# Designing a minibinder for CzcD

The target is the cobalt-zinc-cadmium resistance protein CzcD from Luteococcus, possibly a single domain of it. The site is mostly helical, bordered by loops and strands.

Target sequence: MTTELPLANQSGGCGCGHEHEIEVPTLVAGQIPHAVRHGAIIGALGQLPSGGRMDLVAPHVPTPLLDQIEQLFPGVYSTQVIDPTPQAYRIRFTKA

Starting binder, 92 residues: MTKREVIEMMIAAAERLIAEIGEGSPSGRAMRRALDEMRRIRDSPEINLGLAVGALVEAFMEMSDEDRERARALFRDALRAYLRYQAENPNN

Folding the sequences together gives this model.
């Protein structure tokens, strides 16, 4: 069983930085063991500062999870699906 | 407020919900599983509040809309305490 929580990893270090493009911490759902997946996602969201962002990469939009997060923490997180393709979704959370 | 105090509030809310709806329904059985997991987390060497909230989310996905609405009311204070704890104790 492999568990990776690469919260601080930044993707590709392109040196062309422009304006304040800050790399967003990214979790890949498929790399988190099923038994702890929701807890790991929730824990990472809880550690975000106000205005902080985190991405979740998944093969499908996890609508049931997103619905429960909004019901449990109304108004705390907003979500945006970035790059919605049939093969992969990147869900960006922003903490209010 | 400490991690222990936060998870004890979560446990109390779960116990209250189970007392109200019983364990004869899918909702009650789901909350029982969350309660057992929360107690295990509380008794671990290092309390992980994110895992406790994750257990609650798992239960909510299996519960009826009516029981979820009641659960939201009962867990409101515990979840506010969780958010306050996280804001006051970022990544120590």
């Amino acid at each position: 069983m492999t568990t990776e929580l690469p919260l601080a990893n930044q993707s590709g270090g392109c040196g062309c930085g422009h304006e304040h493009e800050i790399e967003v911490p990214t979790l890949v759902a498929g790399q988190i063991p099923h038994a702890v997946r929701h807890g790991a996602i929730i824990g990472a969201l809880g550690q975000l500062p106000s205005g902080g962002r985190m991405d979740l990469v998944a093969p499908h939009v996890p609508t049931p999870l997103l619905d429960q997060i909004e019901q449990l923490f109304p108004g705390v997180y907003s979500t945006q699906v970035i790059d919605p393709t049939p093969q992969a979704y990147r869900i960006r959370f922003t903490k209010a | 407020m400490t991690k222990r105090e936060v998870i004890e509030m979560m446990i109390a809310a779960a116990e209250r919900l189970i007392a109200e709806i019983g364990e004869g329904s899918p909702s009650g059985r789901a909350m029982r599983r969350a309660l057992d997991e929360m107690r295990r987390i509380r008794d671990s060497p290092e309390i992980n509040l994110g895992l406790a909230v994750g257990a609650l989310v798992e239960a909510f996905m299996e519960m009826s809309d009516e029981d979820r609405e009641r659960a939201r009311a009962l867990f409101r204070d515990a979840l506010r305490a969780y958010l306050r704890y996280q804001a006051e104790n970022p990544n120590n």

Structures and binding effects here are computed rather than measured, and may be mistaken. Each design makes substitutions in the incumbent, the best binder so far.

## Contacts along binder helices 3 and 4

Q: Binder Glu58 hydrogen-bonds to target His38, while Leu83 and Gln86 rest on target Phe73 and Gly46. What would you expect from Glu58 to Val, Leu83 to Met and Gln86 to Leu?

A: Probably much weaker binding, and no reliable pose emerges. Valine cannot keep the hydrogen bond, though any of the substitutions could be responsible.

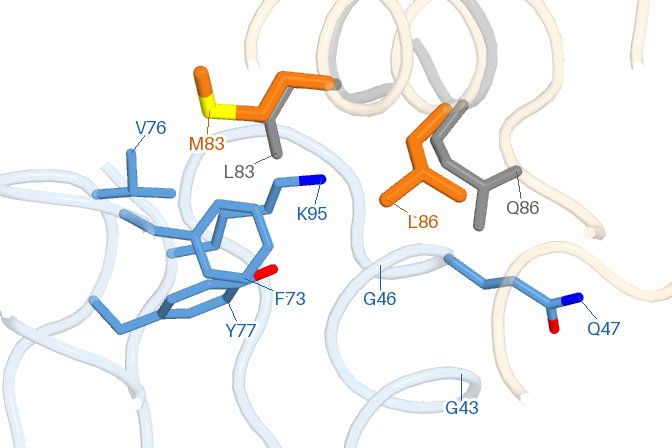
Leu83 to Met and Gln86 to Leu, overlaid on the incumbent's pose near target Gly46 and Phe73, with old side chains gray, new ones orange and target residues blue. Throughout, dashed lines are the polar contacts of just the one model drawn; the text goes by what most predictions agree on, which may be fewer bonds.

Q: Binder Val53 touches target Ile42 and Phe73. Is binding worse or better with Val53 to Trp, Glu58 to Ala and Leu83 to Tyr?

A: Far worse, the prediction says, with the binder's placement uncertain. The larger rings may crowd target Phe73, and the bond to target His38 is again impossible.

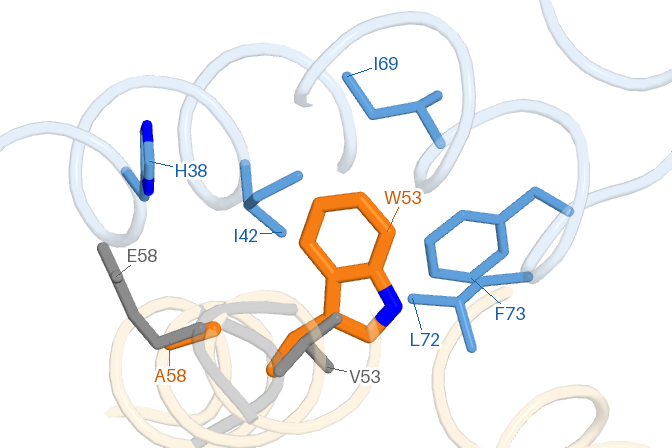
Val53 to Trp and Glu58 to Ala, overlaid on the incumbent's pose near target His38, Ile42 and Phe73.

Q: Binder Phe60 lies against target Gln68 and Leu72, and Met61 against target His38, Pro64 and Leu65. Is binding better after Phe60 to Leu, Met61 to Phe and Gln86 to Met, or not?

A: Better, yes, as modelled, and this design becomes the incumbent. Leu60 keeps the same partners, Phe61 adds target Gln68, and Met86 adds target Gln47. Binder Arg72 also reaches target Leu72. Broader packing may explain the gain, but no single substitution can take the credit.

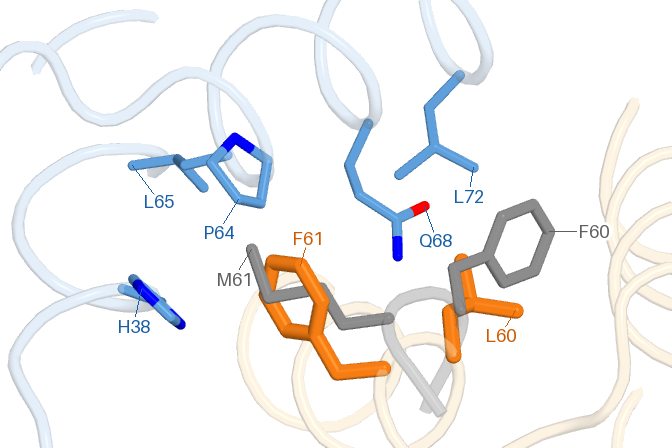
Met61 to Phe and Phe60 to Leu, with target His38, Pro64, Gln68 and Leu72.

Q: Binder Val57 touches target Ile42, Arg72 hydrogen-bonds to target Gln71, and Asn92 makes a backbone hydrogen bond to target Gln47. What might Val57 to Trp, Arg72 to Thr and Asn92 to Ser do?

A: Probably weaken binding greatly, leaving no dependable pose. Tryptophan may not fit a valine's space, and threonine is probably too short to replace arginine's bond.

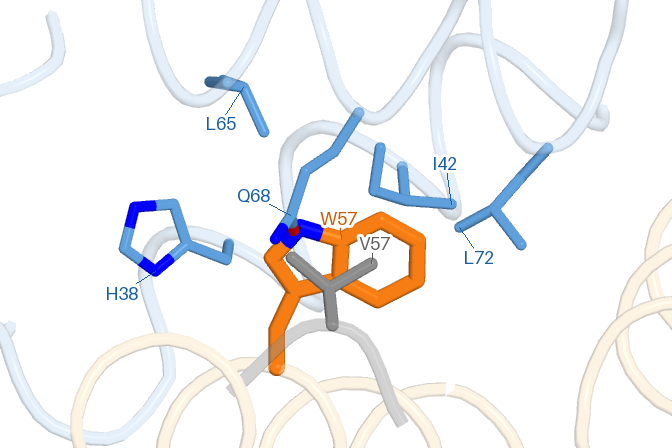
Val57 to Trp, with target His38, Ile42 and Leu65.

Q: Binder Leu51, in helix 3, sits on target Gly39. Does Leu51 to Phe make binding worse or better?

A: Better, most likely, and it is carried forward. Phe51 covers target Val36 and Ala40 as well as Gly39. Glycine has no side chain, so it plausibly leaves room for a flat hydrophobic ring to settle between its nonpolar neighbours.

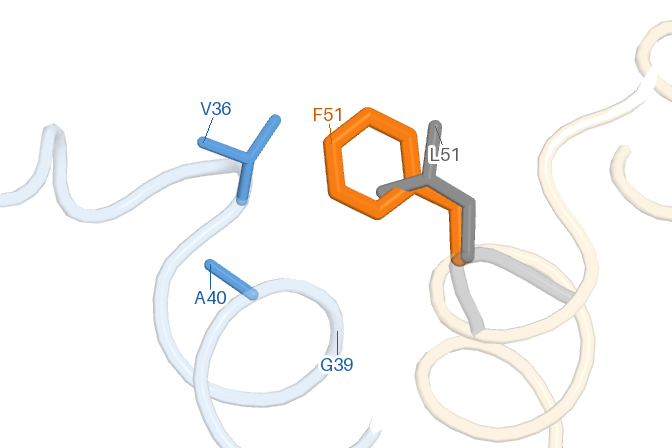
Leu51 to Phe, with target Val36, Gly39 and Ala40.

Q: Binder Gly54 grazes target His38, Gly39 and Ile42, and Leu83 still meets target Phe73. Do Gly54 to Asn and Leu83 to Gly improve binding, or not?

A: They do not. Predicted binding is far worse and the pose unresolved. Asparagine may intrude where the helices come close, while glycine removes a hydrophobic contact and can loosen a helix.

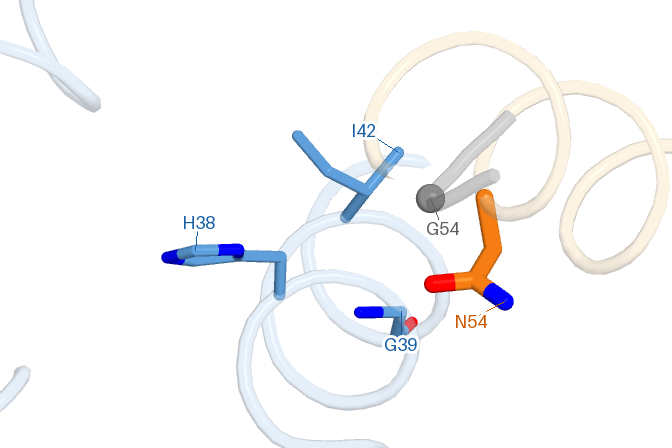
Gly54 to Asn, with target His38, Gly39 and Ile42.

## Around target Phe73 and Gly46

Q: Binder Val53 touches target Ile42 and Phe73, Phe61 touches target His38, Pro64 and Gln68, and Leu79 touches target Leu72 and Phe73. What would you expect from Val53 to Met, Phe61 to Tyr and Leu79 to Trp?

A: Probably a steep loss of binding, with no convincing pose. Every substitution adds bulk, so overcrowding is a reasonable guess.

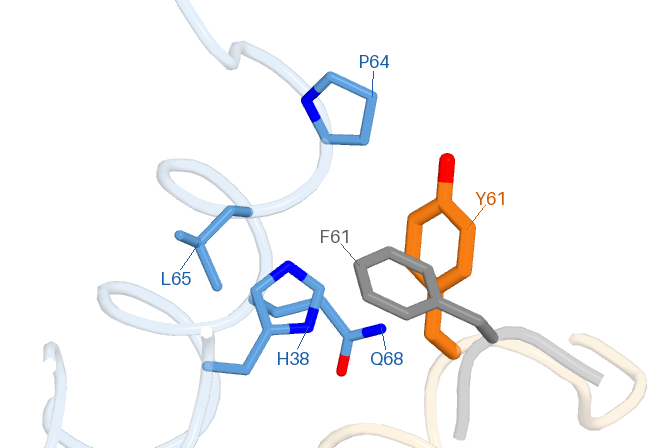
Phe61 to Tyr, overlaid on the incumbent's pose near target His38, Pro64 and Gln68.

Q: Binder Leu83 rests on target Phe73, and Met86 on target Gly46 and Gln47. Is binding worse or better with Leu83 to Trp and Met86 to Thr?

A: Much worse, most likely. Trp83 trades target Phe73 for Val76. Thr86 hydrogen-bonds to the backbone of target Gly46 but loses Gln47, and binder Phe51 slips off target Val36. The new bond apparently cannot repay the lost packing.

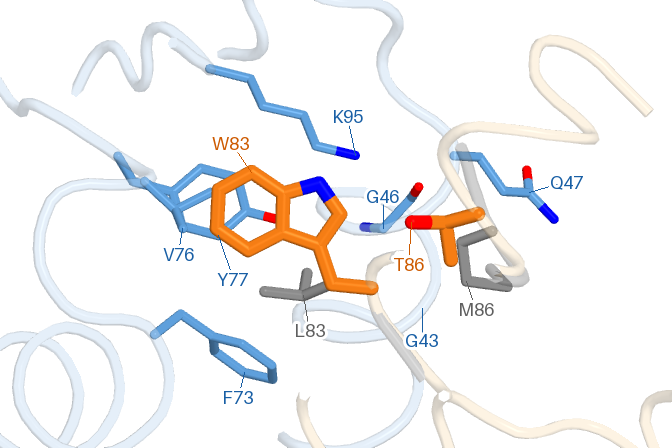
Met86 to Thr and Leu83 to Trp, with target Gly46, Gln47, Phe73 and Val76.

Q: Binder Gly54 skims target His38, Gly39 and Ile42, Leu79 meets target Leu72 and Phe73, and Asn92 now has no steady partner. Is binding better after Gly54 to Leu, Leu79 to Met and Asn92 to Tyr?

A: No, it is predicted to be far worse, and the binder finds no clear position. Both polar and hydrophobic replacements for Gly54 have now accompanied large losses. Space there may be tight, though neither was tested alone.

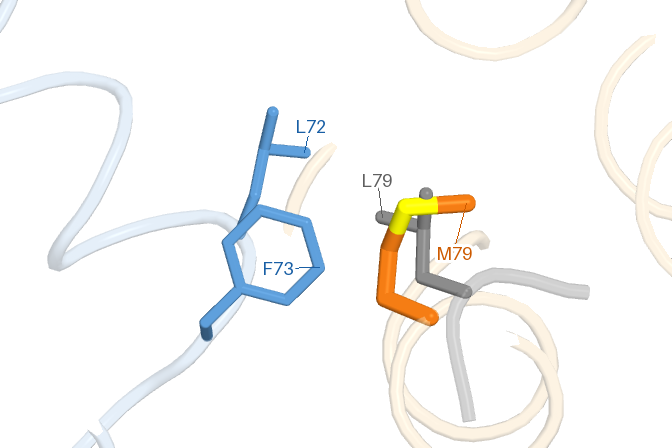
Leu79 to Met, with target Leu72 and Phe73.

Q: Binder Ala87, in helix 4, only brushes target Gly46. What, if anything, would Ala87 to Pro do to binding?

A: Probably nothing much, so the incumbent stays. Pro87 also brushes target Leu48 and Lys95, and binder Tyr82 gains contact with target Gly46. Proline often disrupts helices, but may be tolerated this near the chain's end.

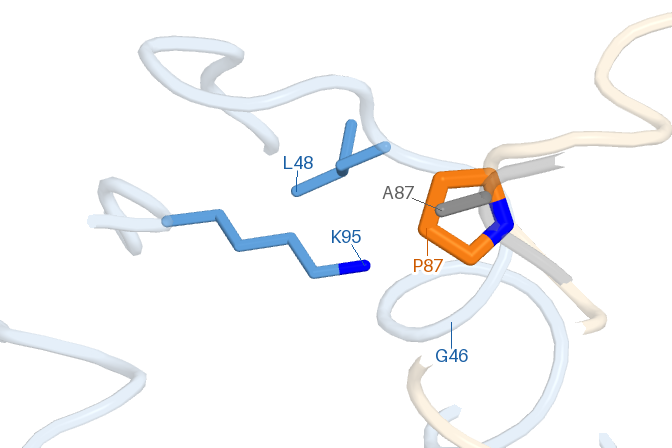
Ala87 to Pro, with target Gly46, Leu48 and Lys95.

## The target helix around Gly39 and Ile42

Q: Binder Phe51 covers target Val36, Gly39 and Ala40. Binder Tyr82 touches target Phe73 and hydrogen-bonds to the backbone of target Ile42. Is binding worse or better with Phe51 to Tyr and Tyr82 to Trp?

A: Far worse, by prediction. Tyr51 keeps only a faint contact with target Gly39. Trp82 lies against target Ile42, Gly46 and Phe73 without the hydrogen bond, and binder Val53 loses target Phe73. The added hydroxyl may suit the nonpolar patch poorly, or tryptophan may be too bulky.

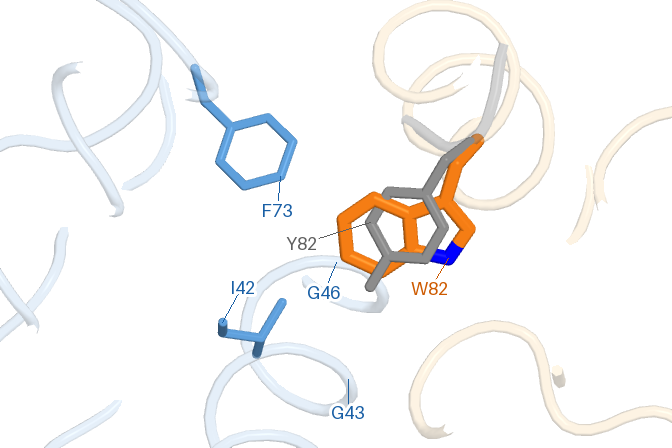
Tyr82 to Trp, with target Ile42, Gly46 and Phe73.

Q: Binder Phe51 retains its patch around target Gly39, Leu56 grazes target Leu72, and Glu58 bonds to target His38. Is binding better after Phe51 to Trp, Leu56 to Asp and Glu58 to Arg, or not?

A: Not. Computed binding is much worse, with no trustworthy pose. Aspartate brings charge to a hydrophobic spot, arginine reverses the charge facing target His38, and tryptophan may overfill the patch. Their effects cannot be separated.

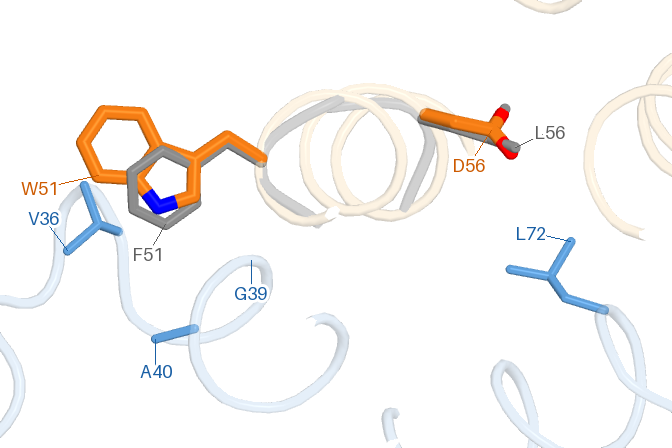
Phe51 to Trp and Leu56 to Asp, overlaid on the incumbent's pose near target Val36, Gly39 and Leu72.

Q: Binder Tyr82 spans target Phe73 and the backbone of Ile42. What would you expect from Tyr82 to Thr alone?

A: Probably far weaker binding, and the model cannot place the binder with confidence. Threonine keeps a hydroxyl but lacks the ring and its reach, which suggests that this space needs filling.

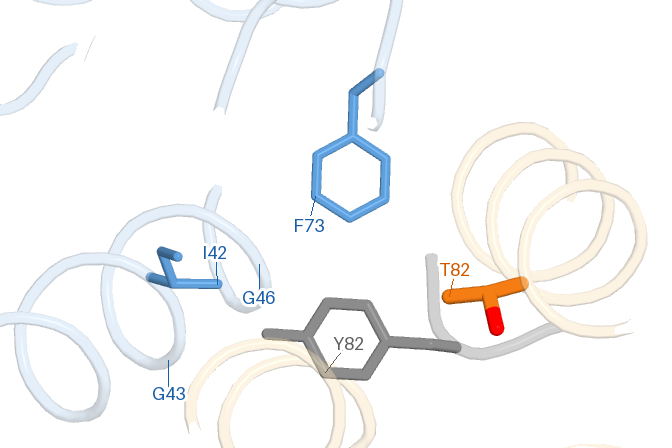
Tyr82 to Thr, with target Ile42, Gly46 and Phe73.

## Target Gln68, Gln47 and the Phe73 surface

Q: Binder Leu60 touches target Gln68 and Leu72, while Asn92 lacks a steady contact. Does binding get worse or better with Leu60 to Thr and Asn92 to Lys?

A: Most likely neither, and the incumbent stands. Thr60 hydrogen-bonds to target Gln68, and Lys92 grazes target Gln47. Target Leu72 loses binder residues 60 and 72 but gains binder Leu56. These exchanges may roughly cancel.

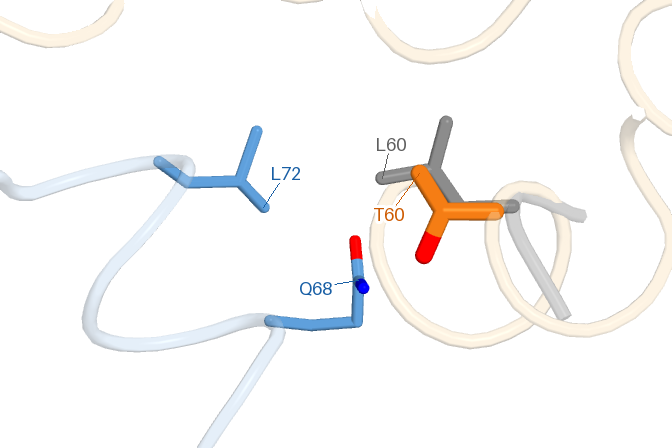
Leu60 to Thr, with target Gln68 and Leu72.

Q: Binder Tyr82 bonds to the target Ile42 backbone and touches Phe73, while Ala87 brushes target Gly46. Is binding better after Tyr82 to Phe and Ala87 to Pro, or not?

A: Better, yes, in the prediction, making this the incumbent. Phe82 gives up the hydrogen bond and nestles against target Ile42, Gly46 and Phe73. Pro87 lightly touches target Gly46, Gln47, Leu48 and Lys95, and binder Val53 loses target Phe73. Since Pro87 alone changed little, Phe82 is the likelier cause, perhaps with proline's help. A plain six-membered ring may fit best here, with threonine too small and tryptophan possibly too large.

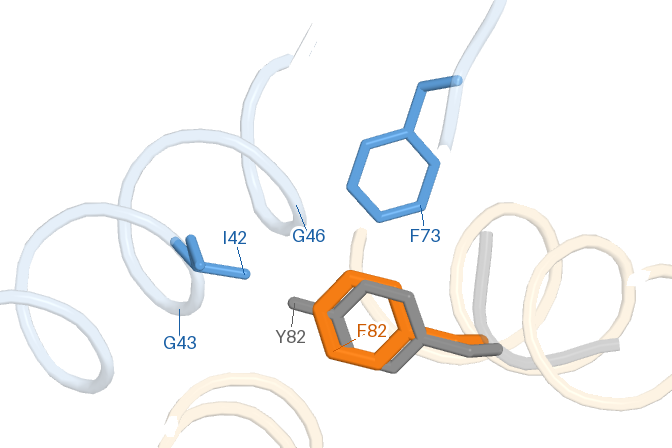
Tyr82 to Phe, with target Ile42, Gly46 and Phe73.

Q: Binder Asn91, in the tail, just reaches target Gln47. What, if anything, might Asn91 to Thr do?

A: Probably next to nothing, so it is not kept. Thr91 has no steady partner, suggesting that the original contact contributes little.

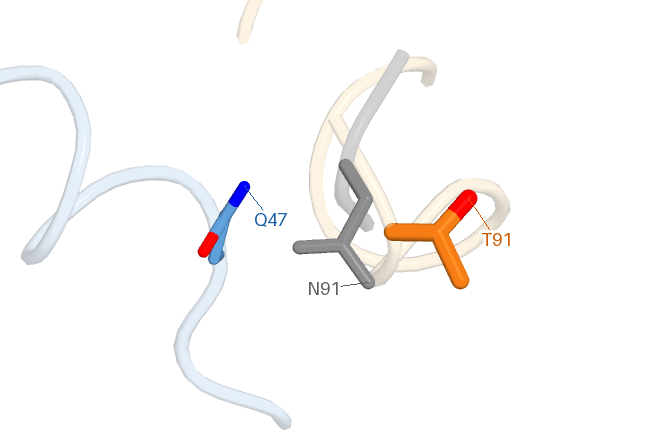
Asn91 to Thr, with target Gln47.

Q: Binder Leu83 now rests on target Phe73 and Val76. Is binding worse or better with Leu83 to Phe?

A: Much worse, most likely, with no reliable pose. Every design replacing Leu83 fares badly, and this one isolates the position. Leucine's branched shape seems to matter more than hydrophobicity alone.

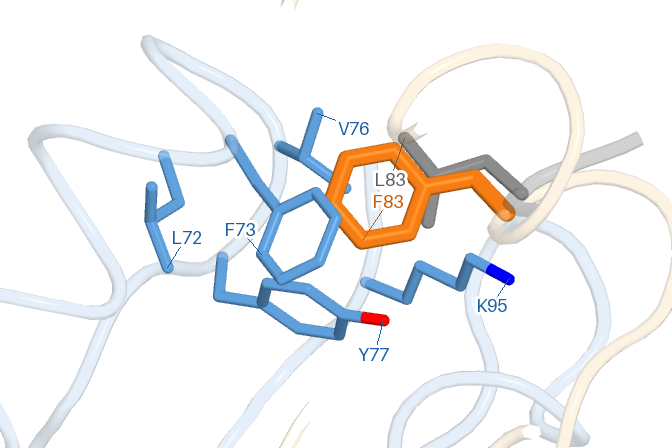
Leu83 to Phe, overlaid on the incumbent's pose near target Phe73 and Val76.

## What the target asks of a binder

The best design carries Leu51 to Phe, Phe60 to Leu, Met61 to Phe, Tyr82 to Phe, Gln86 to Met and Ala87 to Pro. Its predicted binding is far better than the start's, and its interface is modelled with confidence.

Final sequence: MTKREVIEMMIAAAERLIAEIGEGSPSGRAMRRALDEMRRIRDSPEINLGFAVGALVEALFEMSDEDRERARALFRDALRAFLRYMPENPNN

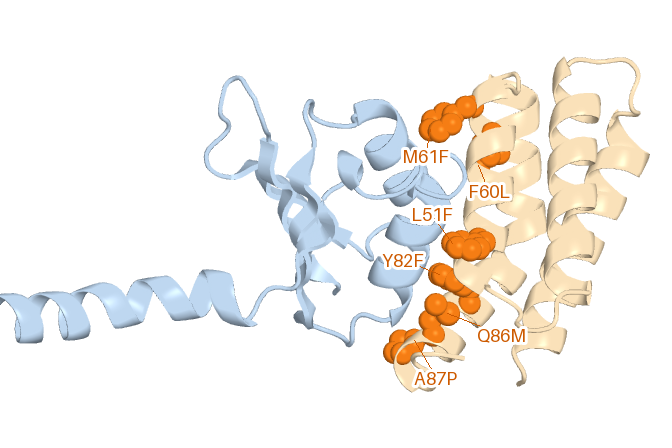
The final complex, with the target pale blue, the binder pale orange and side chains that differ from the start as orange spheres.

The predictions favor closely fitted hydrophobic side chains on binder helices 3 and 4. The clearest preferences are Phe51 over target Val36, Gly39 and Ala40, Phe82 among target Ile42, Gly46 and Phe73, and Leu83 against target Phe73 and Val76.

With evidence only from combined substitutions, they also favor binder Phe61 by target His38 and Pro64, Met86 along target Gly43, Gly46 and Gln47, Leu79 on target Leu72 and Phe73, and valines 53 and 57 on target Ile42. Binder Glu58 and Arg72 supply hydrogen bonds to target His38 and Gln71. Binder positions 60, 87, 91 and 92 appear more forgiving.

The predictions argue against shrinking binder residue 82 to threonine or putting a ring at 83 and, less firmly, against adding a side chain at 54, enlarging the valines or Phe51, or giving up the polar anchors.